The target is a GHMP kinase C-terminal domain-containing protein from a Thermoprotei archaeon.

Target sequence: MRRSSGSVHAPVRERYLRGDPEVIEAVRRLIEIAEEGERAIIRSDWSSLGELMNENYDVAREVGWAYEIDDKLRRIGLRNGAIAGKLGSAGNGGVMVFLCPEGRKRVIRALRKAGVKVFVPEMSSGVR

Starting minibinder: VKFKKGFSILLVFKNASSSSSEAFDKYKRDIENGKAKFSSSSSSSDDDDVRTLKYILFGDFKL

Computed backbone of the complex, before any changes:
């Protein structure tokens, strides 16, 4: 079974351009979440950042950007120690993003066992 | 912002199609070369980290 959301594949962008209120509101929420996420990053408030990432996923799921595989992978990550998981690249780029406090090896191993590639990006030049 | 001990970002590529390896390498390269999207007039190190992390986590709004 596919996602419970409405016409899931091609139409979200089209619905946005046509002014679908559900999609317009979802996009507004995602923008607000990103702005709050930036502030959480600045404060190093990783708990709040995680909550915002999870809300991002819920918003995206409601308008049809998430598939069953996304739900499955997200559950795997959260069960194994990630505090948040969301779709990357606006939901259709084939990427999920997780925030992991400690024990990331467990999350990485569980996700790789599920058959997906996991990459840990190296941020900025100053971090060691 | 510094990613010190305690937190990691994981990027997970869910498409396991025959082209998933190429897509993974391209996305990884885009993140490593992300200066094109996040290169700003700002030279301060901490501000660049915040912008890069925001992009990775939340991306640009695009449909």
């Amino acid at each position: 079974m596919r996602r419970s959301s409405g016409s899931v594949h091609a139409p979200v962008r089209e619905r946005y351009l046509r002014g679908d209120p559900e999609v317009i509101e979802a996009v507004r929420r995602l923008i607000e979440i990103a702005e709050e996420g930036e502030r959480a990053i600045i404060r190093s408030d990783w708990s709040s950042l995680g909550e915002l990432m999870n809300e991002n996923y819920d918003v995206a799921r409601e308008v049809g950007w998430a598939y069953e595989i996304d739900d499955k992978l997200r559950r795997i990550g959260l069960r194994n120690g990630a505090i948040a998981g969301k779709l990357g690249s606006a939901g259709n780029g084939g990427v999920m993003v997780f925030l992991c406090p400690e024990g990331r090896k467990r999350v990485i191993r569980a996700l790789r066992k599920a058959g997906v590639k996991v990459f840990v990006p190296e941020m900025s030049s100053g971090v060691r | 912002v510094k990613f010190k001990k305690g937190f990691s970002i994981l990027l997970v590529f869910k498409n396991a199609s025959s082209s998933s390896s190429e897509a993974f390498d391209k996305y990884k390269r885009d993140i490593e070369n992300g200066k094109a999207k996040f290169s700003s007039s700002s030279s301060s190190s901490d501000d660049d980290d915040v912008r890069t992390l925001k992009y990775i986590l939340f991306g640009d709004f695009k449909l």

All structures and binding effects here are model predictions, and experiments might show otherwise.

## Round 1: Leu11, Phe13, Asp49 and Leu57

The binder takes phenylalanine in place of Leu11, leucine in place of Phe13, asparagine in place of Asp49 and histidine in place of Leu57. This variant should bind less tightly than its parent, the starting design. Neither has a reliable placement on the target, so contacts cannot explain the decline. The swaps are dropped.

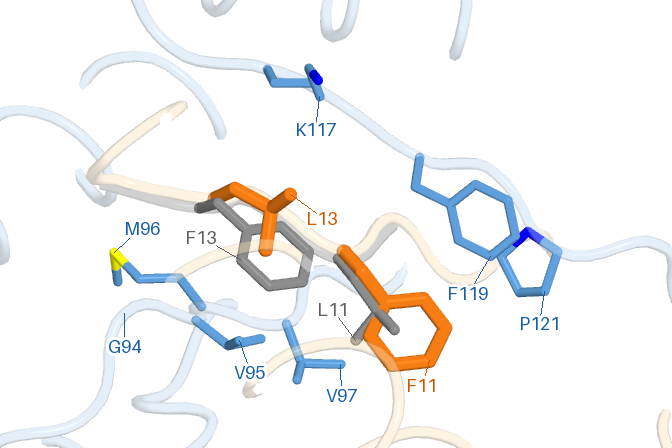
Phe11 and Leu13 near the target's Val95, Val97 and Phe119, with old side chains gray, new ones orange and target residues blue. Each close-up shows one of several predicted models, with close polar atoms joined by dashes; the text counts only contacts that most of the models share.

## Round 2: Lys28 and Asp49

Phenylalanine in place of Lys28 and tyrosine in place of Asp49 leave predicted affinity about unchanged. The variant does find a defined position, with Phe28 of the first helix against the target's Phe119 and Tyr49 of the second against its Ser125. These contacts bring no clear advantage, and the parent stays.

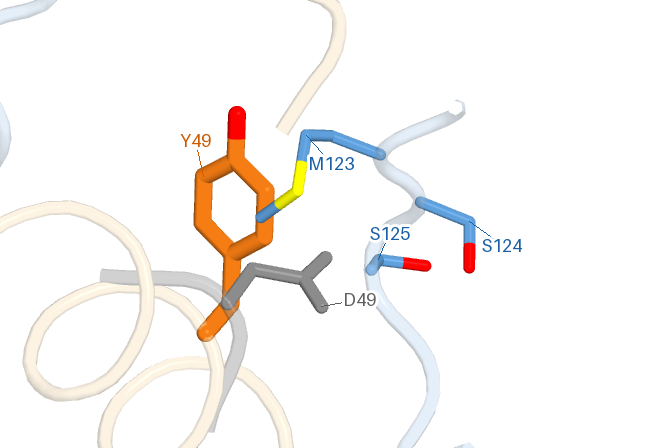
Tyrosine in place of Asp49, with the target's Met123, Ser124 and Ser125.

## Round 3: Phe13, Phe24 and Phe58

With aspartate in place of Phe13 and tyrosines in place of Phe24 and Phe58, modelled binding is much like the parent's. Neither design docks convincingly, so the tie says little about tolerance for these more polar groups. None is kept.

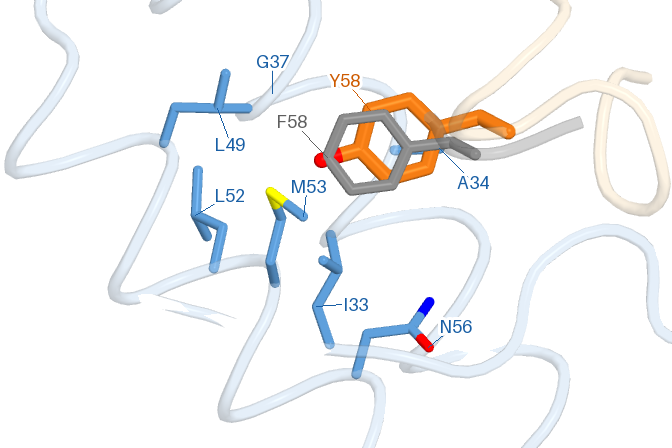
Tyrosine in place of Phe58, with the target's Ile33, Ala34, Gly37 and Leu49.

## Round 4: Ser8

For alanine in place of Ser8, predicted binding moves upward. The binder now has a defined position, in which Ala8, on its strand, forms a backbone hydrogen bond with the target's Cys100 and rests against its Arg104. Serine could make that bond too, so the methyl group's benefit may be indirect. This variant becomes the parent.

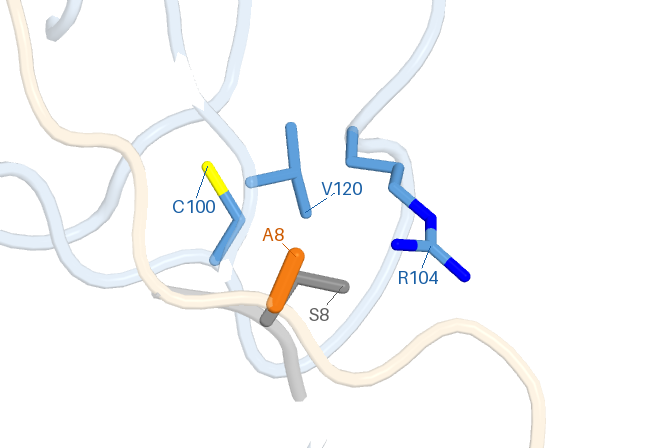
Alanine in place of Ser8, with the target's Cys100 and Arg104.

## Round 5: Tyr27 and Gly59

A variant with phenylalanine in place of Tyr27 and alanine in place of Gly59 should bind as well as the parent. The ring at 27 shifts from the target's Ala90 to its Val95, and loop residue 59 goes from grazing the target's Ser89 to making a backbone hydrogen bond with it. The binder's Phe13 and Leu63 lose contacts, perhaps cancelling any gain. The parent stays.

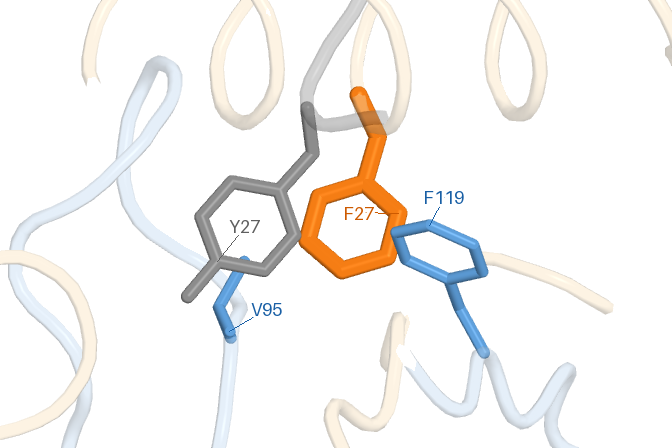
Phenylalanine in place of Tyr27, with the target's Val95 and Phe119 and the old binder overlaid on the new pose.

## Round 6: Lys14 and Leu53

Leucine in place of Lys14 and lysine in place of Leu53 severely compromise predicted affinity. In the parent, Lys14, just past the strand, forms a salt bridge with the target's Asp70, lies along its Leu73 and bonds to its Gly94 backbone. The binder's Leu53 nestles against the target's Ile41 and Trp46.

The variant no longer docks reliably. Removing a charge pair and pushing a charge onto a hydrophobic surface are both plausible causes, and both swaps are discarded.

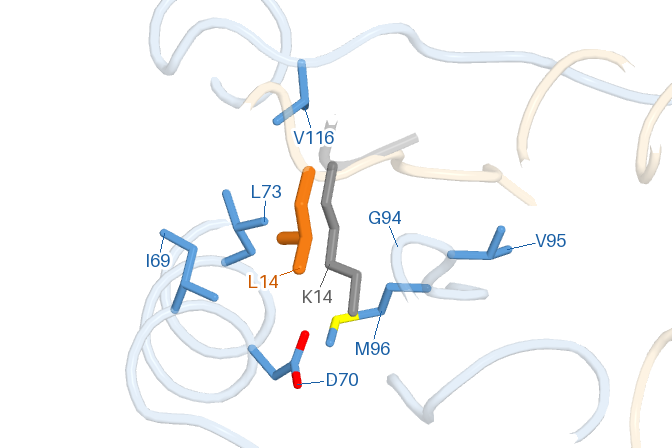
Leucine in place of Lys14, with the target's Asp70, Leu73 and Gly94.

## Round 7: Lys35

With alanine in place of Lys35, computed binding is about the same. Neither side chain at this first-helix position keeps in touch with the target, which probably explains the indifference, although the binder's Asp49 loses a hydrogen bond to the target's Ser124. Lysine is retained.

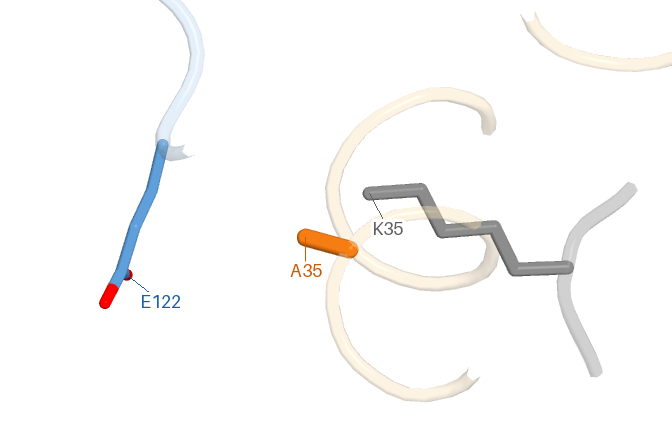
Alanine in place of Lys35, with the target's Glu122 and the old binder overlaid on the new pose.

## Round 8: Thr52 and Leu63

Tyrosines in place of Thr52 and Leu63 send predicted binding upward. Thr52 only brushes the target's Met123, whereas Tyr52 lies against it. At the binder's C-terminus, residue 63 leaves the target's Tyr16 and Val27 for its Trp65. Broad rings suit such methionine and aromatic surfaces, and the binder's Gly6 also gains a backbone hydrogen bond to the target's Arg104. The pair is carried forward with shared credit.

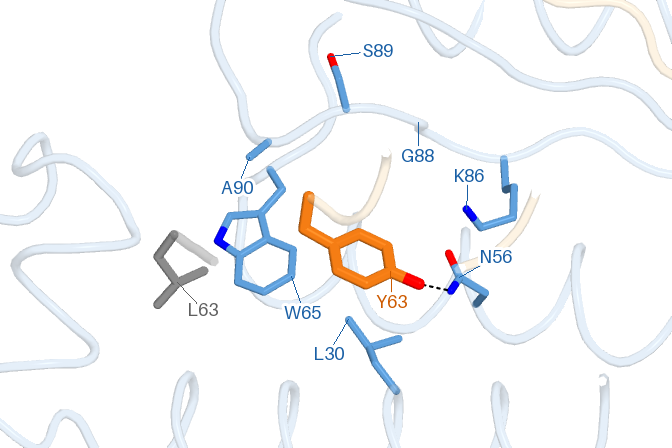
Tyrosine in place of Leu63, with the target's Trp65 and Ser89 and the old binder overlaid on the new pose.

## Round 9: Ala8 and Tyr63

Restoring serine in place of Ala8 and leucine in place of Tyr63 should loosen binding. Ser8 keeps the backbone bond to the target's Cys100 and adds a hydrogen bond to its Arg104, but the binder's Gly6 loses its own bond to that arginine. Leu63 gives up the target's Trp65 for a backbone bond to its Arg13. Tyr52 alone evidently cannot sustain the parent's standing, and both reversions are dropped.

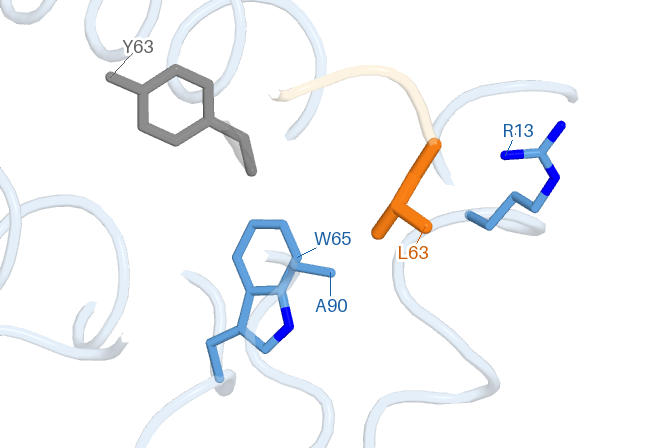
Leucine in place of Tyr63, with the target's Arg13 and Trp65 and the old binder overlaid on the new pose.

## Round 10: Leu11, Asp60, Phe61 and Tyr63

Glutamate in place of Leu11, methionine in place of Asp60, threonine in place of Phe61 and asparagine in place of Tyr63 reduce predicted affinity. Glu11 keeps the backbone bond to the target's Phe119 but brings a charge beside that ring and loses the target's Val97. In the binder's tail, residue 60 remains free, while 61 and 63 let go of the target's Ser89 and Trp65. Losing those aromatic contacts may contribute, and the parent stays.

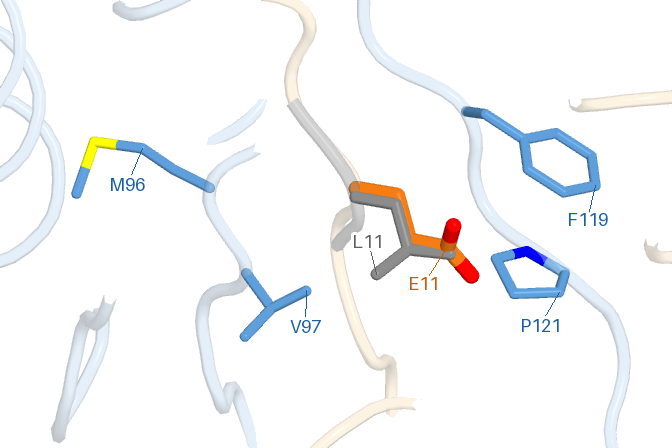
Glutamate in place of Leu11, with the target's Val97, Phe119 and Pro121.

## Round 11: Leu11, Tyr52, Lys62 and Tyr63

With tyrosine in place of Leu11, leucine in place of Tyr52, arginine in place of Lys62 and glutamate in place of Tyr63, modelled binding is weaker. Tyr11 keeps leucine's contacts and also reaches the target's Val95, while residue 62 stays unengaged. However, residues 52 and 63 leave the target's Met123 and Trp65, and the binder's Gly6 again loses its bond. These losses may outweigh the extra strand contact. Nothing is kept.

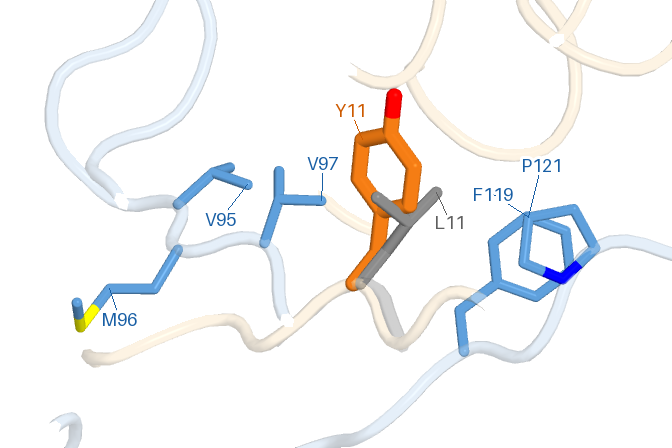
Tyrosine in place of Leu11, with the target's Val95, Val97, Phe119 and Pro121.

## Round 12: Phe13, Ser45, Asp48 and Asp49

For leucine in place of Phe13, proline in place of Ser45, alanine in place of Asp48 and isoleucine in place of Asp49, the predicted direction is upward. Leu13 loses the target's Val95 but keeps the backbone bond to its Lys117. Ile49 trades hydrogen bonds with the target's Ser124 and Ser125 for packing against the latter, and the binder's Leu53 takes over the target's Met123 from Tyr52.

Residues 45 and 48 stay clear of the target, so the contacts give no simple explanation. Shedding neighboring negative charges might steady the second helix. All four swaps enter the parent.

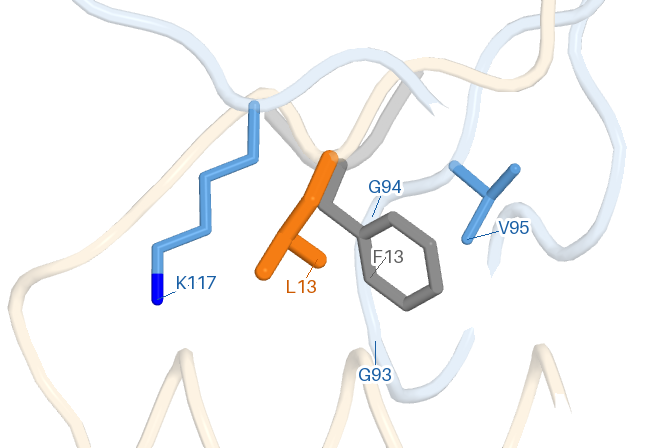
Leucine in place of Phe13, with the target's Val95 and Lys117.

## Round 13: Leu11, Ser21 and Tyr27

A variant with proline in place of Leu11, aspartate in place of Ser21 and leucine in place of Tyr27 should bind far more tightly. Pro11 loses the target's Val97 but still meets its Phe119 and Pro121. Lacking an amide hydrogen, proline can keep the backbone bond to Phe119 through its carbonyl.

On the first helix, Asp21 turns a glancing contact with the target's Lys117 into a salt bridge, while Leu27 withdraws from the target's Val95. The binder's Gly6 gains backbone bonds to the target's Gly103 and Arg104. Charge pairing and a better-seated strand may both help, though no swap is isolated. All three are kept.

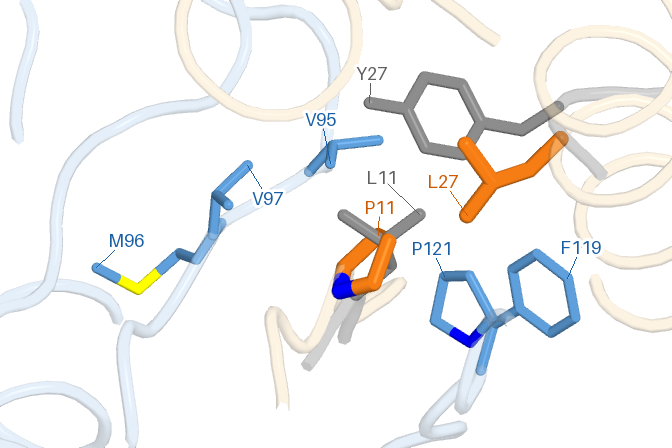
Proline in place of Leu11 and leucine in place of Tyr27, with the target's Val95, Val97, Phe119 and Pro121.

## Round 14: Phe3 and Asp30

Leucine in place of Phe3 and glutamate in place of Asp30 lower predicted affinity. Leu3, in the N-terminal loop, still touches the target's Trp46 and Met123, though it may cover them less well than a ring. Residue 30 stays off the interface. The binder also loses its Gly6 backbone bonds and the contact of its Leu57 with the target's Ile41. The parent stays.

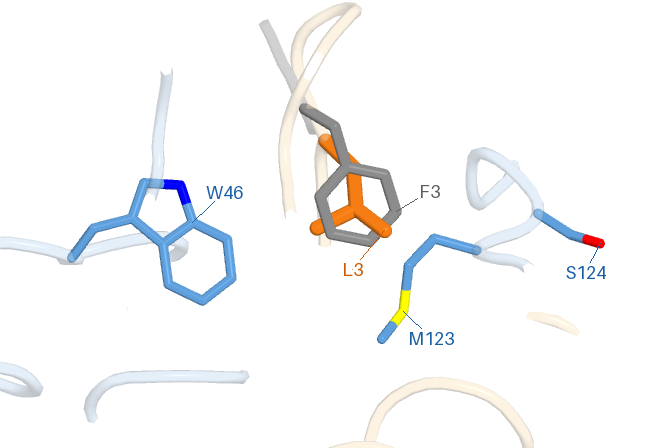
Leucine in place of Phe3, with the target's Trp46 and Met123.

## Round 15: Lys4 and Asp60

With proline in place of Lys4 and leucine in place of Asp60, computed binding is weaker. Residue 4 moves from the fringe of the target's Pro101 and Glu102 onto its Trp46, and residue 60 leaves the target's Ser89. The binder's Gly6 bonds and Leu57 contact vanish as before, possibly because proline reshapes the N-terminal loop. Both swaps are dropped.

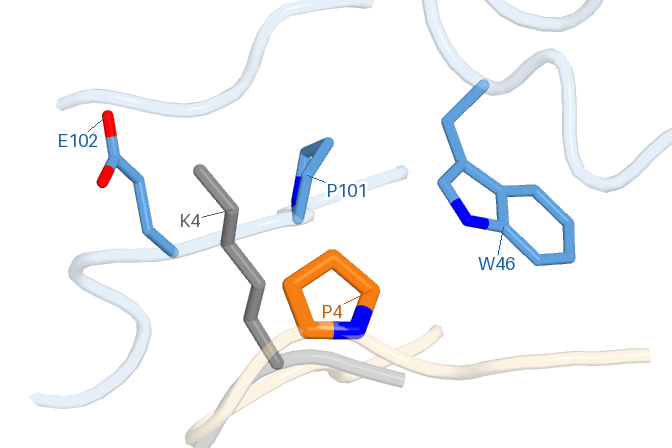
Proline in place of Lys4, with the target's Trp46, Pro101 and Glu102.

## Round 16: Lys35

Methionine in place of Lys35 sends predicted binding sharply downward. In this parent, lysine skims the target's Glu122, Ser124 and Ser125, whereas methionine settles against Ser125. Elsewhere, the binder's Gly6 and Phe61 lose backbone bonds to the target's Gly103 and Gly88, and its Leu57 leaves the target's Ile41. Since alanine is tolerated in an earlier parent, a shift of the whole binder seems a likelier cause than lost charge alone. Lysine stays.

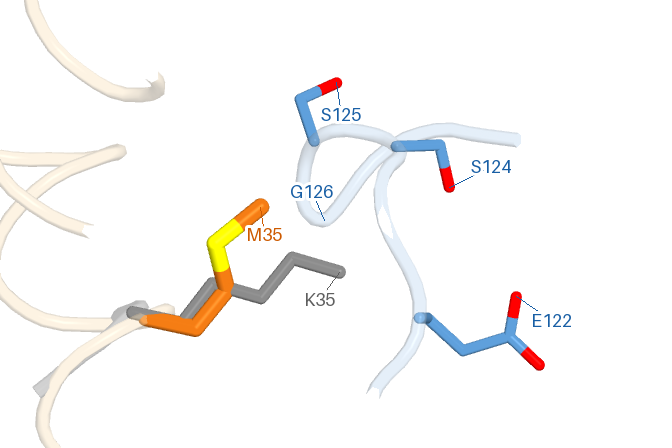
Methionine in place of Lys35, with the target's Glu122, Ser124 and Ser125.

## Round 17: Lys62

The variant with tyrosine in place of Lys62 should bind less tightly. Lysine lies along the target's Ser89 and Gly93, but tyrosine finds no lasting partner, and the binder's Tyr63 loses its backbone bond to that glycine. A slender, flexible side chain seems to fit this target loop better than a ring. The swap is dropped.

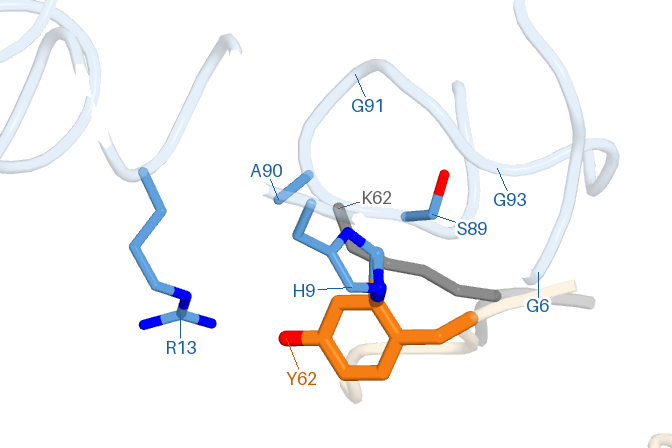
Tyrosine in place of Lys62, with the target's Ser89 and Gly93.

## Round 18: Lys26

Arginine in place of Lys26 is predicted to spare affinity. Both are positive, and neither engages the target from this first-helix position. A new hydrogen bond from the binder's Asp60 to the backbone of the target's Ala90 makes no evident difference, and the parent stays.

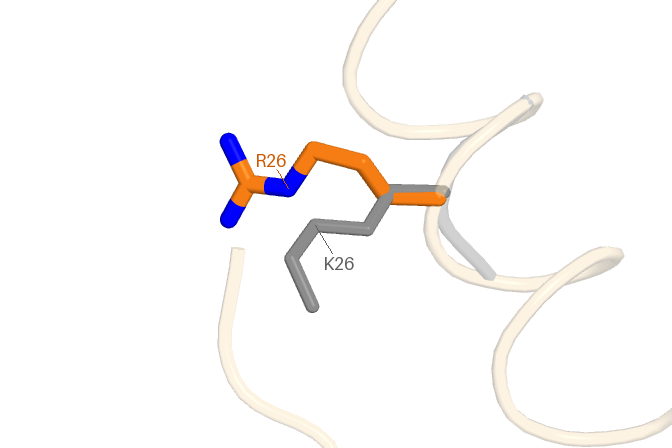
Arginine in place of Lys26, with no target residue close enough to be drawn.

## What the predictions favor

The best design comes from round 13 and is predicted to bind far better than the start, with a confidently modelled interface.

Final sequence: VKFKKGFAILPVLKNASSSSDEAFDKLKRDIENGKAKFSSSSSSPDDAIVRYLKYILFGDFKY

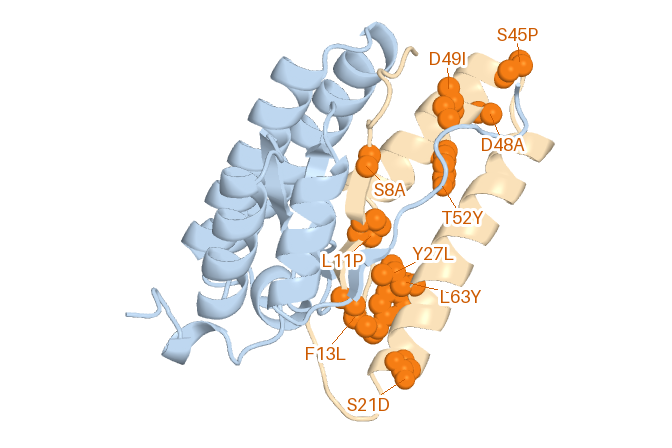
The final complex, with the target pale blue, the binder pale orange and side chains that differ from the start as orange spheres.

The predictions favor a binder strand that pairs with target backbone on both sides. The binder's Ala8, Leu10 and Val12 bond to the target's Cys100, Phe98 and Met96, while its Pro11 and Leu13 bond to the target's Phe119 and Lys117. Small or aliphatic side chains suit this stretch, and gains often coincide with the preceding Gly6 bonding to the target's Arg104.

Hydrophobic groups surround the strand. The binder's Phe3, Phe7 and Leu53 cover the target's Trp46 and Met123, and its Phe24 and Ile31 meet the target's Phe119. Its Val50, Leu57 and Phe58 line the target's helical surface from Ile33 to Met53. Charges sit opposite complementary ones, with binder residues Lys14, Asp21 and Lys54 facing the target's Asp70, Lys117 and Glu38. The tail follows the target's loop from Gly88 to Gly93, favoring rings at 61 and 63 with lysine between them.

The clearest swaps to avoid are methionine at 35 and tyrosine at 62, each predicted to weaken binding on its own. Combined swaps also caution against removing the charge at 14, adding one at 53, altering the N-terminal loop or making the tail's aromatic positions small or charged.